Designing a minibinder against a tetratricopeptide repeat protein

A single histidine sits among the leucines, valines and phenylalanines of the site studied here, on a tetratricopeptide repeat protein from Archangiaceae. These residues lie on helices, flanked by arginines and by loops that carry aspartates. All structures and binding outcomes described here come from computation, not measurement.

The target sequence, which may be one domain of the protein, is: MHMTPEELRSRLQAAKQLQAGSARRIQAHRELAEQCPACVPNLLSLSRSLLLDRQDTGAQERFDEGEQALRLAVESSGEDASALVELAHFLDVVRDSPEEAEPLFAEAAQRASKLLEEAWAGWIGVLSQQEKFDAALELSSRAQRVFPDSELIAEATALVRQSAAREE

The starting design, a three-helix minibinder of 67 residues, is: RLRYRARAFLRFLERYGALRLTPEERRFLEEELPEEVAEAFRRFAREGRESLETAAREVERILREAA

The predicted pose of the binder on its target:
């Protein structure tokens, strides 16, 4: 591998120290995209900087490049919710196309909901492992109100009750 | 529809930090001047020749002139 995760993070952080929308920052993100084309955080930052460039001259080309960066970010991330939301906002406003944005927002919402369900179930579990049973059950109550049919949360909750009973 | 498009445009400009509105200014633009905001939006999106900064300054002009 030509670039380590540490090198990638360092270069991305260095680019982020430059003023958003400046020509230098845009160029830094472009160069990083050439070396690591599938780096989603870089692609998202590139698109944002292209949109923040204050010049009217070249705006069309920058918007086109920004859209392509967003589409690659969605593709490279396997349709991650944050990339989907960014592309959806771009299509809704820059392209004045809520019709194209709708399915992207819908998929993002579905993926974000699944992640939240998983995070809550895991959180309940680690609270129980720390013998914080009241906190685990309070969190379970909140989680079940949002996801009443979640097997994952129901299973985590059952284990909390089982563990709490054994503390006798 | 027109109020929704005005809202989408204003929220996008705020999301990128190109425009900062008080809650009252945002409600006023969305509720009292949605046609003016939507027209600015259509010019921005239709031609694709304006930066976000230029679009934000047009919204500020609309608000200023309504005062």
């Amino acid at each position: 591998m030509h670039m380590t995760p540490e090198e990638l993070r360092s270069r991305l952080q260095a680019a982020k120290q430059l003023q958003a929308g400046s020509a230098r920052r845009i160029q830094a993100h472009r160069e990083l995209a050439e070396q690591c084309p599938a780096c989603v955080p870089n692609l998202l930052s590139l698109s944002r900087s292209l949109l923040l460039d204050r010049q009217d001259t070249g705006a069309q080309e920058r918007f086109d490049e920004g859209e392509q960066a967003l589409r690659l970010a969605v593709e490279s991330s396997g349709e991650d919710a944050s990339a989907l939301v960014e592309l959806a906002h771009f299509l809704d406003v820059v392209r004045d196309s809520p019709e194209e944005a709708e399915p992207l927002f819908a998929e993002a919402a579905q993926r974000a909901s699944k992640l939240l369900e998983e995070a809550w179930a895991g959180w309940i579990g680690v609270l129980s492992q720390q013998e914080k049973f009241d906190a685990a059950l309070e969190l379970s109550s909140r989680a079940q109100r949002v996801f009443p049919d979640s097997e994952l949360i129901a299973e985590a909750t059952a284990l909390v009750r089982q563990s709490a009973a054994r503390e006798e | 529809r027109l109020r929704y498009r005005a809202r989408a445009f204003l929220r996008f400009l705020e999301r990128y930090g190109a425009l900062r509105l008080t809650p009252e200014e945002r409600r006023f633009l969305e509720e009292e001047l949605p046609e003016e905001v939507a027209e600015a939006f259509r010019r921005f999106a239709r031609e694709g020749r304006e930066s976000l900064e230029t679009a934000a300054r047009e919204v500020e002009r609309i608000l200023r002139e309504a005062a």

In the starting model, the binder's first helix lies against the target's H89 and its neighbours. The second helix meets target F63, V93, V94 and D96, while the following loop and the start of the third helix reach target residues 51 to 60. Every mutation is in the binder, and each variant is built from, and compared with, the best design so far.

1. The first variant is F12L+R15Y, with both mutations in helix 1. Binder F12 packs against target L51, H89, V93 and V94, while binder R15 rests on H89 and forms a salt bridge with target E86, close to the like charge of target R48. The pair is predicted to be severely damaging. No reliable bound arrangement emerges, so the new contacts are unknown. Leucine may cover the hydrophobic patch less well than a ring, but the salt bridge is removed too.

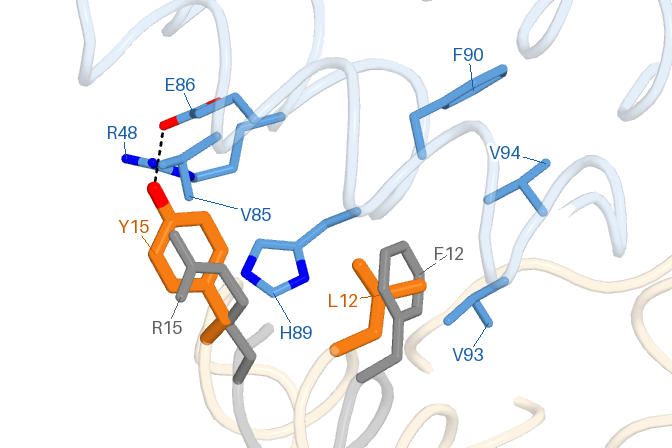
F12L+R15Y near target R48, E86, H89 and V93, with old side chains in gray, new ones in orange and target residues in blue. The close-ups each come from a single predicted structure, whose polar contacts are dashed; the text goes by what most predictions agree on, which may be fewer bonds.

2. F12M+G48Y replaces the same ring, along with a loop glycine whose backbone hydrogen-bonds to that of target Q60. This variant ranks far lower, and its position on the target is uncertain. Methionine is hydrophobic but flexible and lacks a flat face, while tyrosine may restrict a turn that glycine makes easily. Either could be responsible.

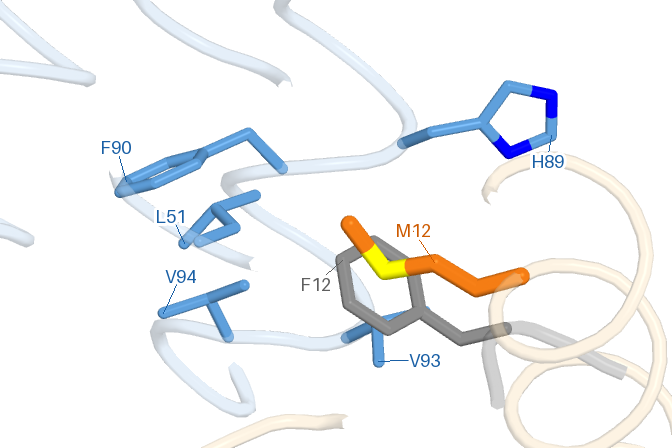
F12M with target L51, H89, F90, V93 and V94.

3. In F12V+E47M, the ring over target H89 becomes valine, and binder E47, at the end of helix 2, becomes methionine. E47 hydrogen-bonds to target Q60 through its backbone. Predicted affinity falls steeply, with no dependable model of the complex. Methionine retains the backbone groups, so suspicion rests more on valine, which is short and a poor helix former.

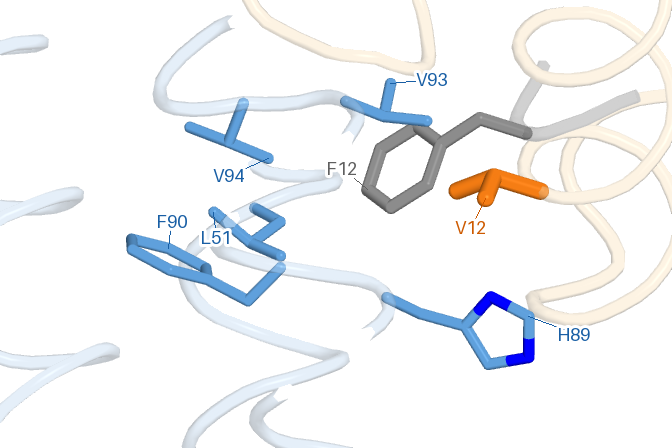
F12V beside target L51, H89, V93 and V94.

4. F12L+Y16W alters two aromatic residues a helical turn apart. F12 lies on the patch around target H89, and Y16 packs against target R48, L51 and L52. The variant ranks much lower and cannot be placed with confidence. A larger ring at position 16 apparently does not compensate for a smaller side chain at 12, and may add difficulties of its own.

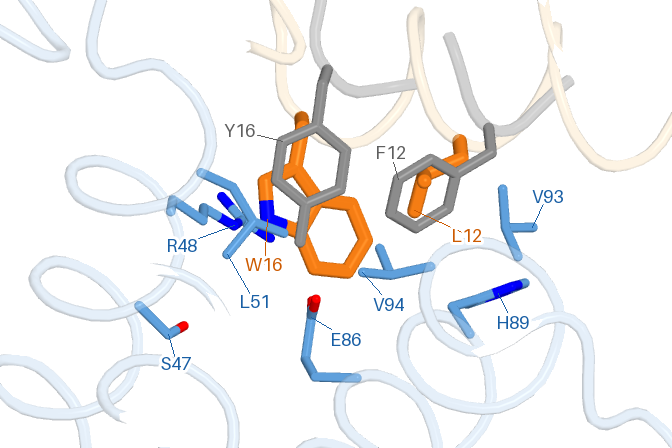
F12L+Y16W among target R48, L51, H89 and V93.

5. Next comes F9I+F12L+E47L+L52W. Binder F9 only grazes target V93, F12 covers the hydrophobic patch, E47 bonds to target Q60 through its backbone, and binder L52 in helix 3 touches target L51. The combination is predicted to be highly damaging, again without a trustworthy complex. Loss of F12 is the thread common to the variants up to here, though it has never been tested alone.

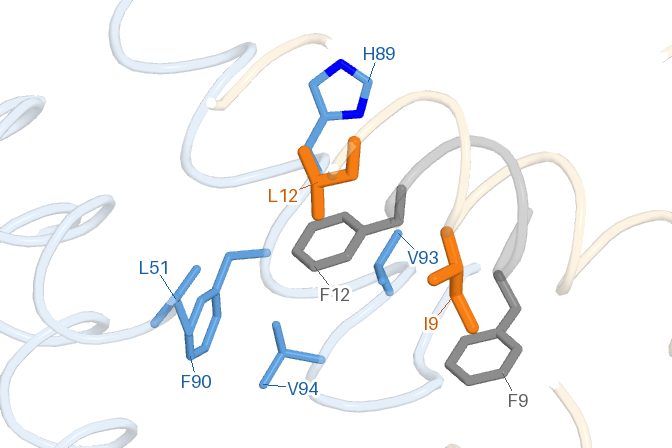
F9I+F12L with target L51, H89, F90 and V93.

6. E53P+R57E changes the beginning of helix 3. Binder E53 packs against target R54 and forms a salt bridge with it, whereas binder R57 has no lasting contact. Predicted affinity rises, and this becomes the best design so far. P53 packs against target L52, D53 and R54, and E57 takes over the salt bridge. Binder F9 also settles onto target V93, and binder T54 onto target D56. Proline suits the first turn of a helix and may stiffen it, while the charge reversal gives the target arginine a new partner. The two contributions cannot be separated.

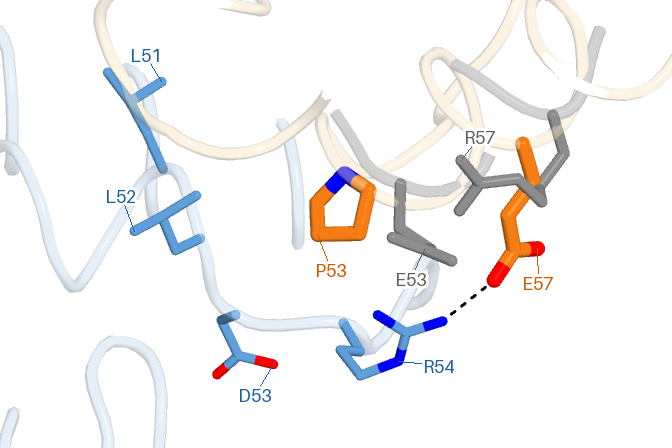
E53P+R57E next to target L52, D53 and R54.

7. R5T+F12A+A18L+R49P involves helix 1 and both loops. Binder R5 forms salt bridges with target D92 and D96, hydrogen-bonds to the D92 backbone and packs on P98. F12 now reaches target F90 as well as its earlier partners, while A18 and R49 merely brush target L52 and D56, respectively. The variant ranks far lower, and no credible binding mode is found. Removing a charged anchor and a hydrophobic one together is a plausible cause.

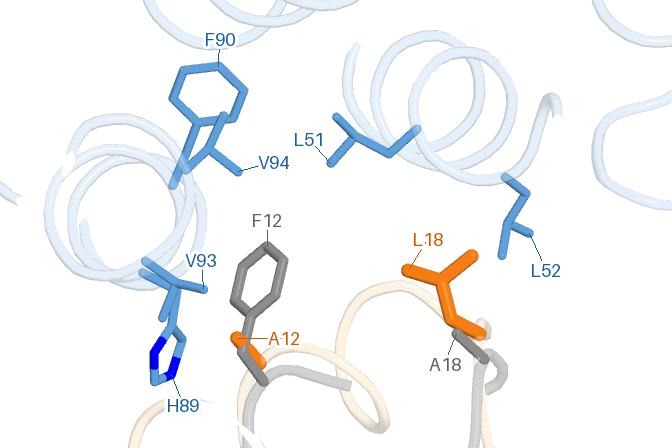
F12A+A18L with target L51, L52, H89 and V93.

8. R5K+G48A makes two conservative substitutions, at the arginine that grips target D92 and D96 and at the glycine that now only skims target Q60. Predicted affinity drops sharply. K5 keeps the salt bridge with D96 but loses target D92 and P98, and binder F9 leaves target V93. A48 touches Q60 as faintly as glycine did. Positive charge alone seems insufficient, since arginine's broad guanidinium group can engage several acceptors more readily than lysine's amine. Loop strain from alanine remains possible too.

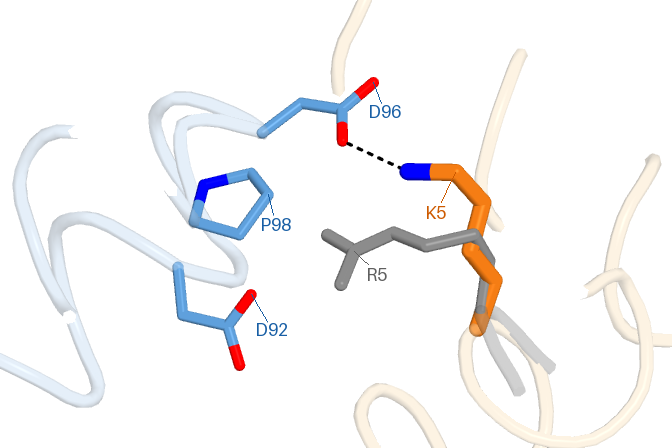
R5K with target D92, D96 and P98.

9. F41H+A45S concerns helix 2, where binder F41 packs on target V93 and binder A45 on target D96. The pair is predicted to be advantageous and is carried forward. H41 packs against both V93 and D96 and adds a hydrogen bond to the V93 backbone, while S45 makes only glancing contacts. Histidine probably suits this border between hydrophobic and acidic surface because it offers a ring that can also form hydrogen bonds, although serine may share the credit.

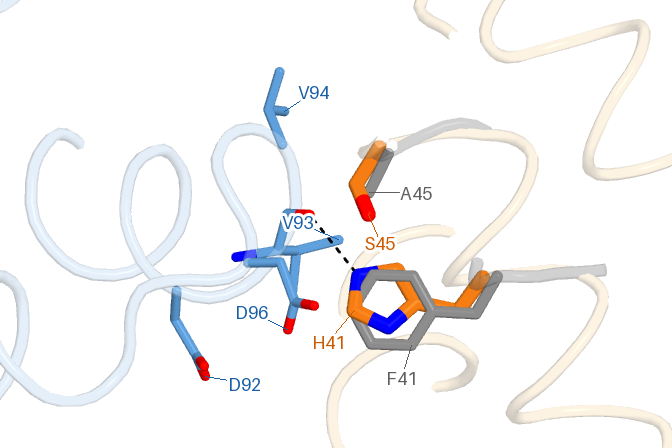
F41H+A45S beside target V93, V94 and D96.

10. The next variant is F12Y+Y16W+S45F+S51A. F12 occupies the hydrophobic patch, Y16 contacts target R48 and L51, and S45 lies loosely by target V93, V94 and D96. Binder S51, in the second loop, hydrogen-bonds to target D56 and the backbone of target R54. The result ranks much lower. Y12 maintains the packing and F45 rests on the two valines, but W16 loses L51. A51 gives up all the serine's hydrogen bonds, and binder T54 also loses D56. Disruption of this polar network is a likely cost, though the added bulk or the tyrosine hydroxyl could also matter.

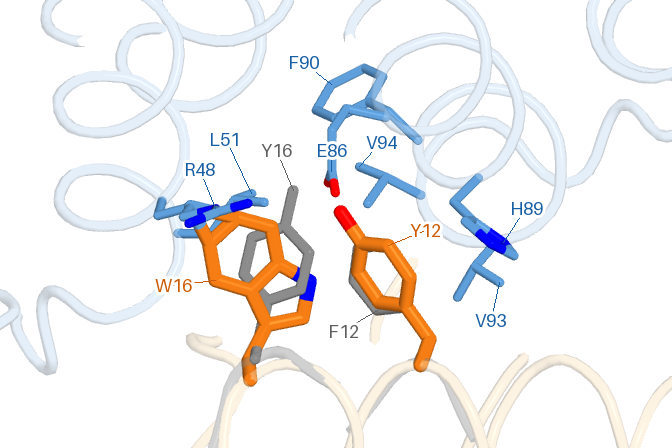
F12Y+Y16W near target R48, L51, H89 and F90.

11. In Y4D+Y16N+F28L+E50I, binder Y4 and F28 have no consistent target contacts. Y16 packs on target R48 and L51, with a backbone hydrogen bond to R48, and loop residue E50 just reaches target D56, A59 and F63. The variant ranks higher and becomes the best design so far. N16 hydrogen-bonds to R48, I50 packs on D56, and binder G48 regains its backbone bond with target Q60. D4 and L28 make no steady contact. Taking a negative charge away from the neighbourhood of D56 may help, but no mutation is isolated.

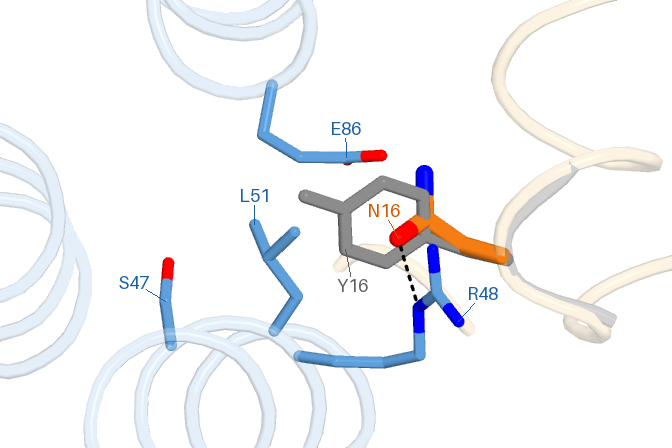
Y16N with target S47, R48, L51 and E86.

12. F12I+L52A shrinks the ring that spans target L51, H89, F90, V93 and V94, and the binder leucine that touches target L51. Predicted affinity falls. I12 reaches only H89 and V93, whereas A52 still packs on L51, and the bond from binder G48 to target Q60 disappears. The reduced coverage at position 12 is the more likely explanation.

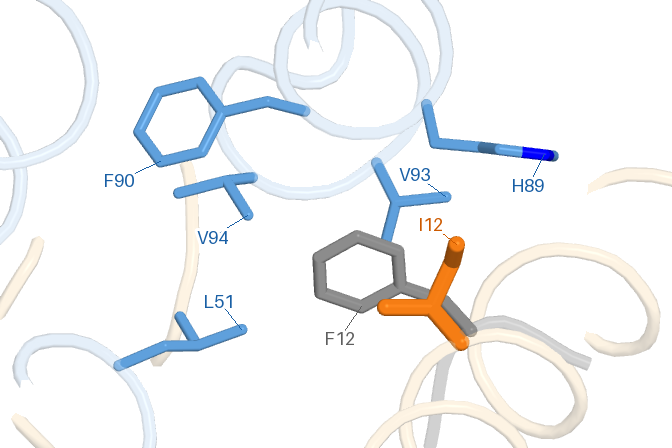
F12I facing target L51, H89, F90, V93 and V94.

13. R5N+F12M+I50E+E57V replaces the binder's partner for target D92 and D96, its ring on the hydrophobic patch, its isoleucine on target D56 and its glutamate paired with target R54. The set is predicted to be very damaging. N5 scarcely reaches D96, M12 retains only target H89 and V93, E50 loses the packing on D56, and V57 has no stable partner. Losses across the whole interface probably add together.

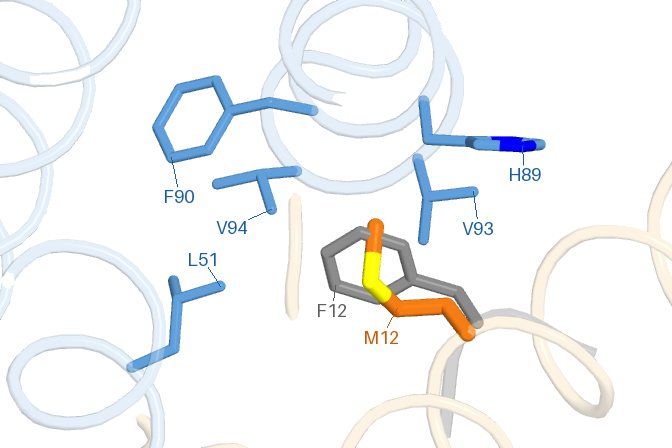
F12M among target L51, H89, V93 and V94.

14. N16Y+A38V restores tyrosine in place of the asparagine bonded to target R48, and changes a helix 2 alanine with no regular target contact. The mutations are predicted to be tolerated, with about the same rank, and the best design so far stands. Y16 packs on target R48 and L51, while V38 gains no partner. Position 16 appears to accept either packing or a hydrogen bond, which suggests that Y16N was not the main source of the gain in variant 11.

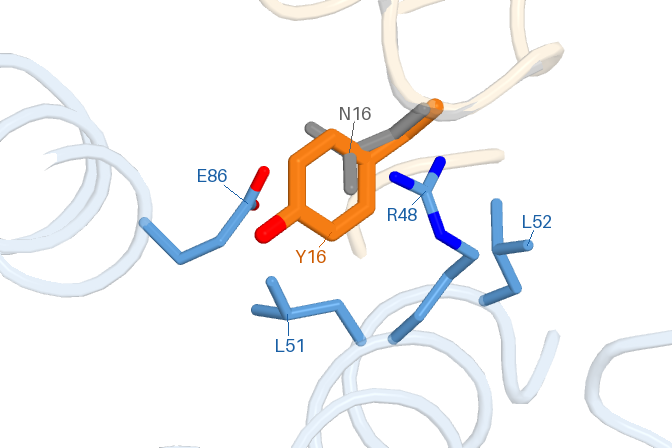
N16Y beside target R48, L51 and L52.

15. R15A+L52M removes the binder arginine that pairs with target E86 and rests on H89, and replaces the leucine on target L51. Predicted affinity is essentially unchanged, and neither mutation is kept. A15 hardly touches the target, M52 packs on target L51 and L52, and binder S45 and R46 gain packing on target V94 and D96, respectively. The lost salt bridge may be offset by these contacts or by relief of repulsion from target R48. This also points to F12L as the likelier cause in variant 1.

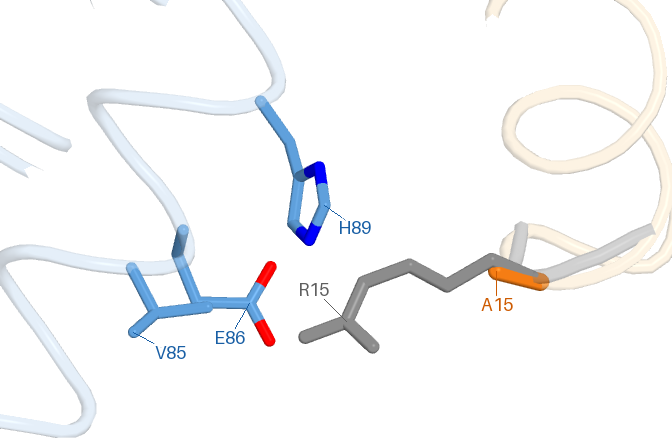
R15A with target V85, E86 and H89.

16. A8F+G48Y introduces rings at a helix 1 alanine lightly touching target D92 and V93, and at the glycine bonded to the backbone of target Q60. The variant ranks lower. F8 makes no firmer contact than alanine, Y48 has no steady partner, and binder F12 loses target F90. The extra bulk seems to buy no packing while costing a backbone hydrogen bond.

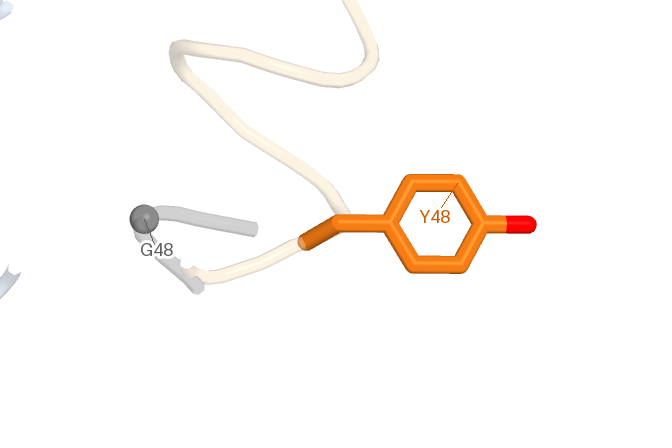
G48Y, with the old binder laid onto the new pose and no target residue close enough to be drawn.

17. H41V+P53N replaces the binder histidine on target V93 and D96 and the proline on target L52, D53 and R54. A large fall in affinity is predicted. V41 makes no sustained contact, although binder S45 picks up a hydrogen bond to the V93 backbone. N53 bonds to the backbone of target L52 and still packs on R54, but binder S51 loses its bond to the R54 backbone and F9 leaves V93. The new hydrogen bonds apparently cannot replace the packing of the two rings.

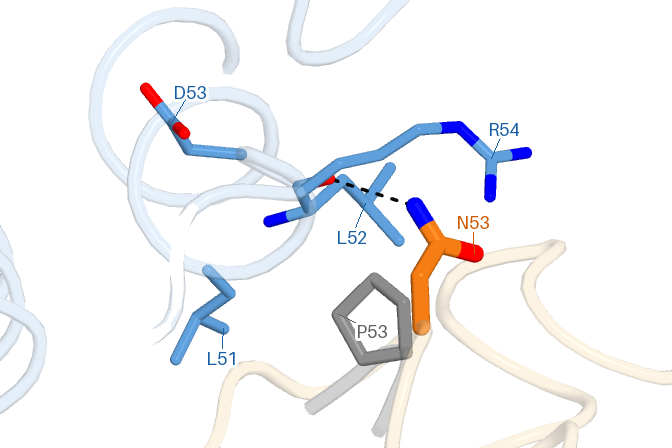
P53N next to target L52, D53 and R54.

The best design overall is variant 11, which carries Y4D+Y16N+F28L+F41H+A45S+E50I+E53P+R57E. It ranks far higher than the start, and its interface is predicted with confidence.

Its sequence is: RLRDRARAFLRFLERNGALRLTPEERRLLEEELPEEVAEAHRRFSREGRISLPTAAEEVERILREAA

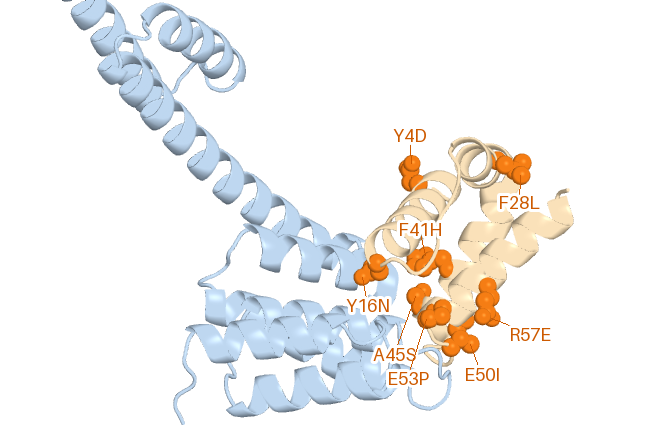
The final complex, with the target in pale blue, the binder in pale orange and side chains that differ from the start as orange spheres.

The predictions favor a binder with phenylalanine at position 12, spanning target L51, H89, F90, V93 and V94, and arginine at position 5, engaging target D92 and D96. Every variant that replaces either ranks lower, though always with other mutations present. In helix 2, the favored design has a hydrogen-bonding histidine at 41 beside target V93, and keeps F44 against target F63 and V94. Along the target's R54 to Q60 stretch, it presents glycine at binder position 48, isoleucine at 50, hydroxyl groups at 51 and 54 for target D56, and proline at 53 with glutamate at 57 for target R54. Binder positions 15, 16 and 52 appear more permissive. The predictions argue against aliphatic substitutes for F12, lysine or shorter residues at position 5, side chains on G48, and removal of the hydrogen bonds around target D56.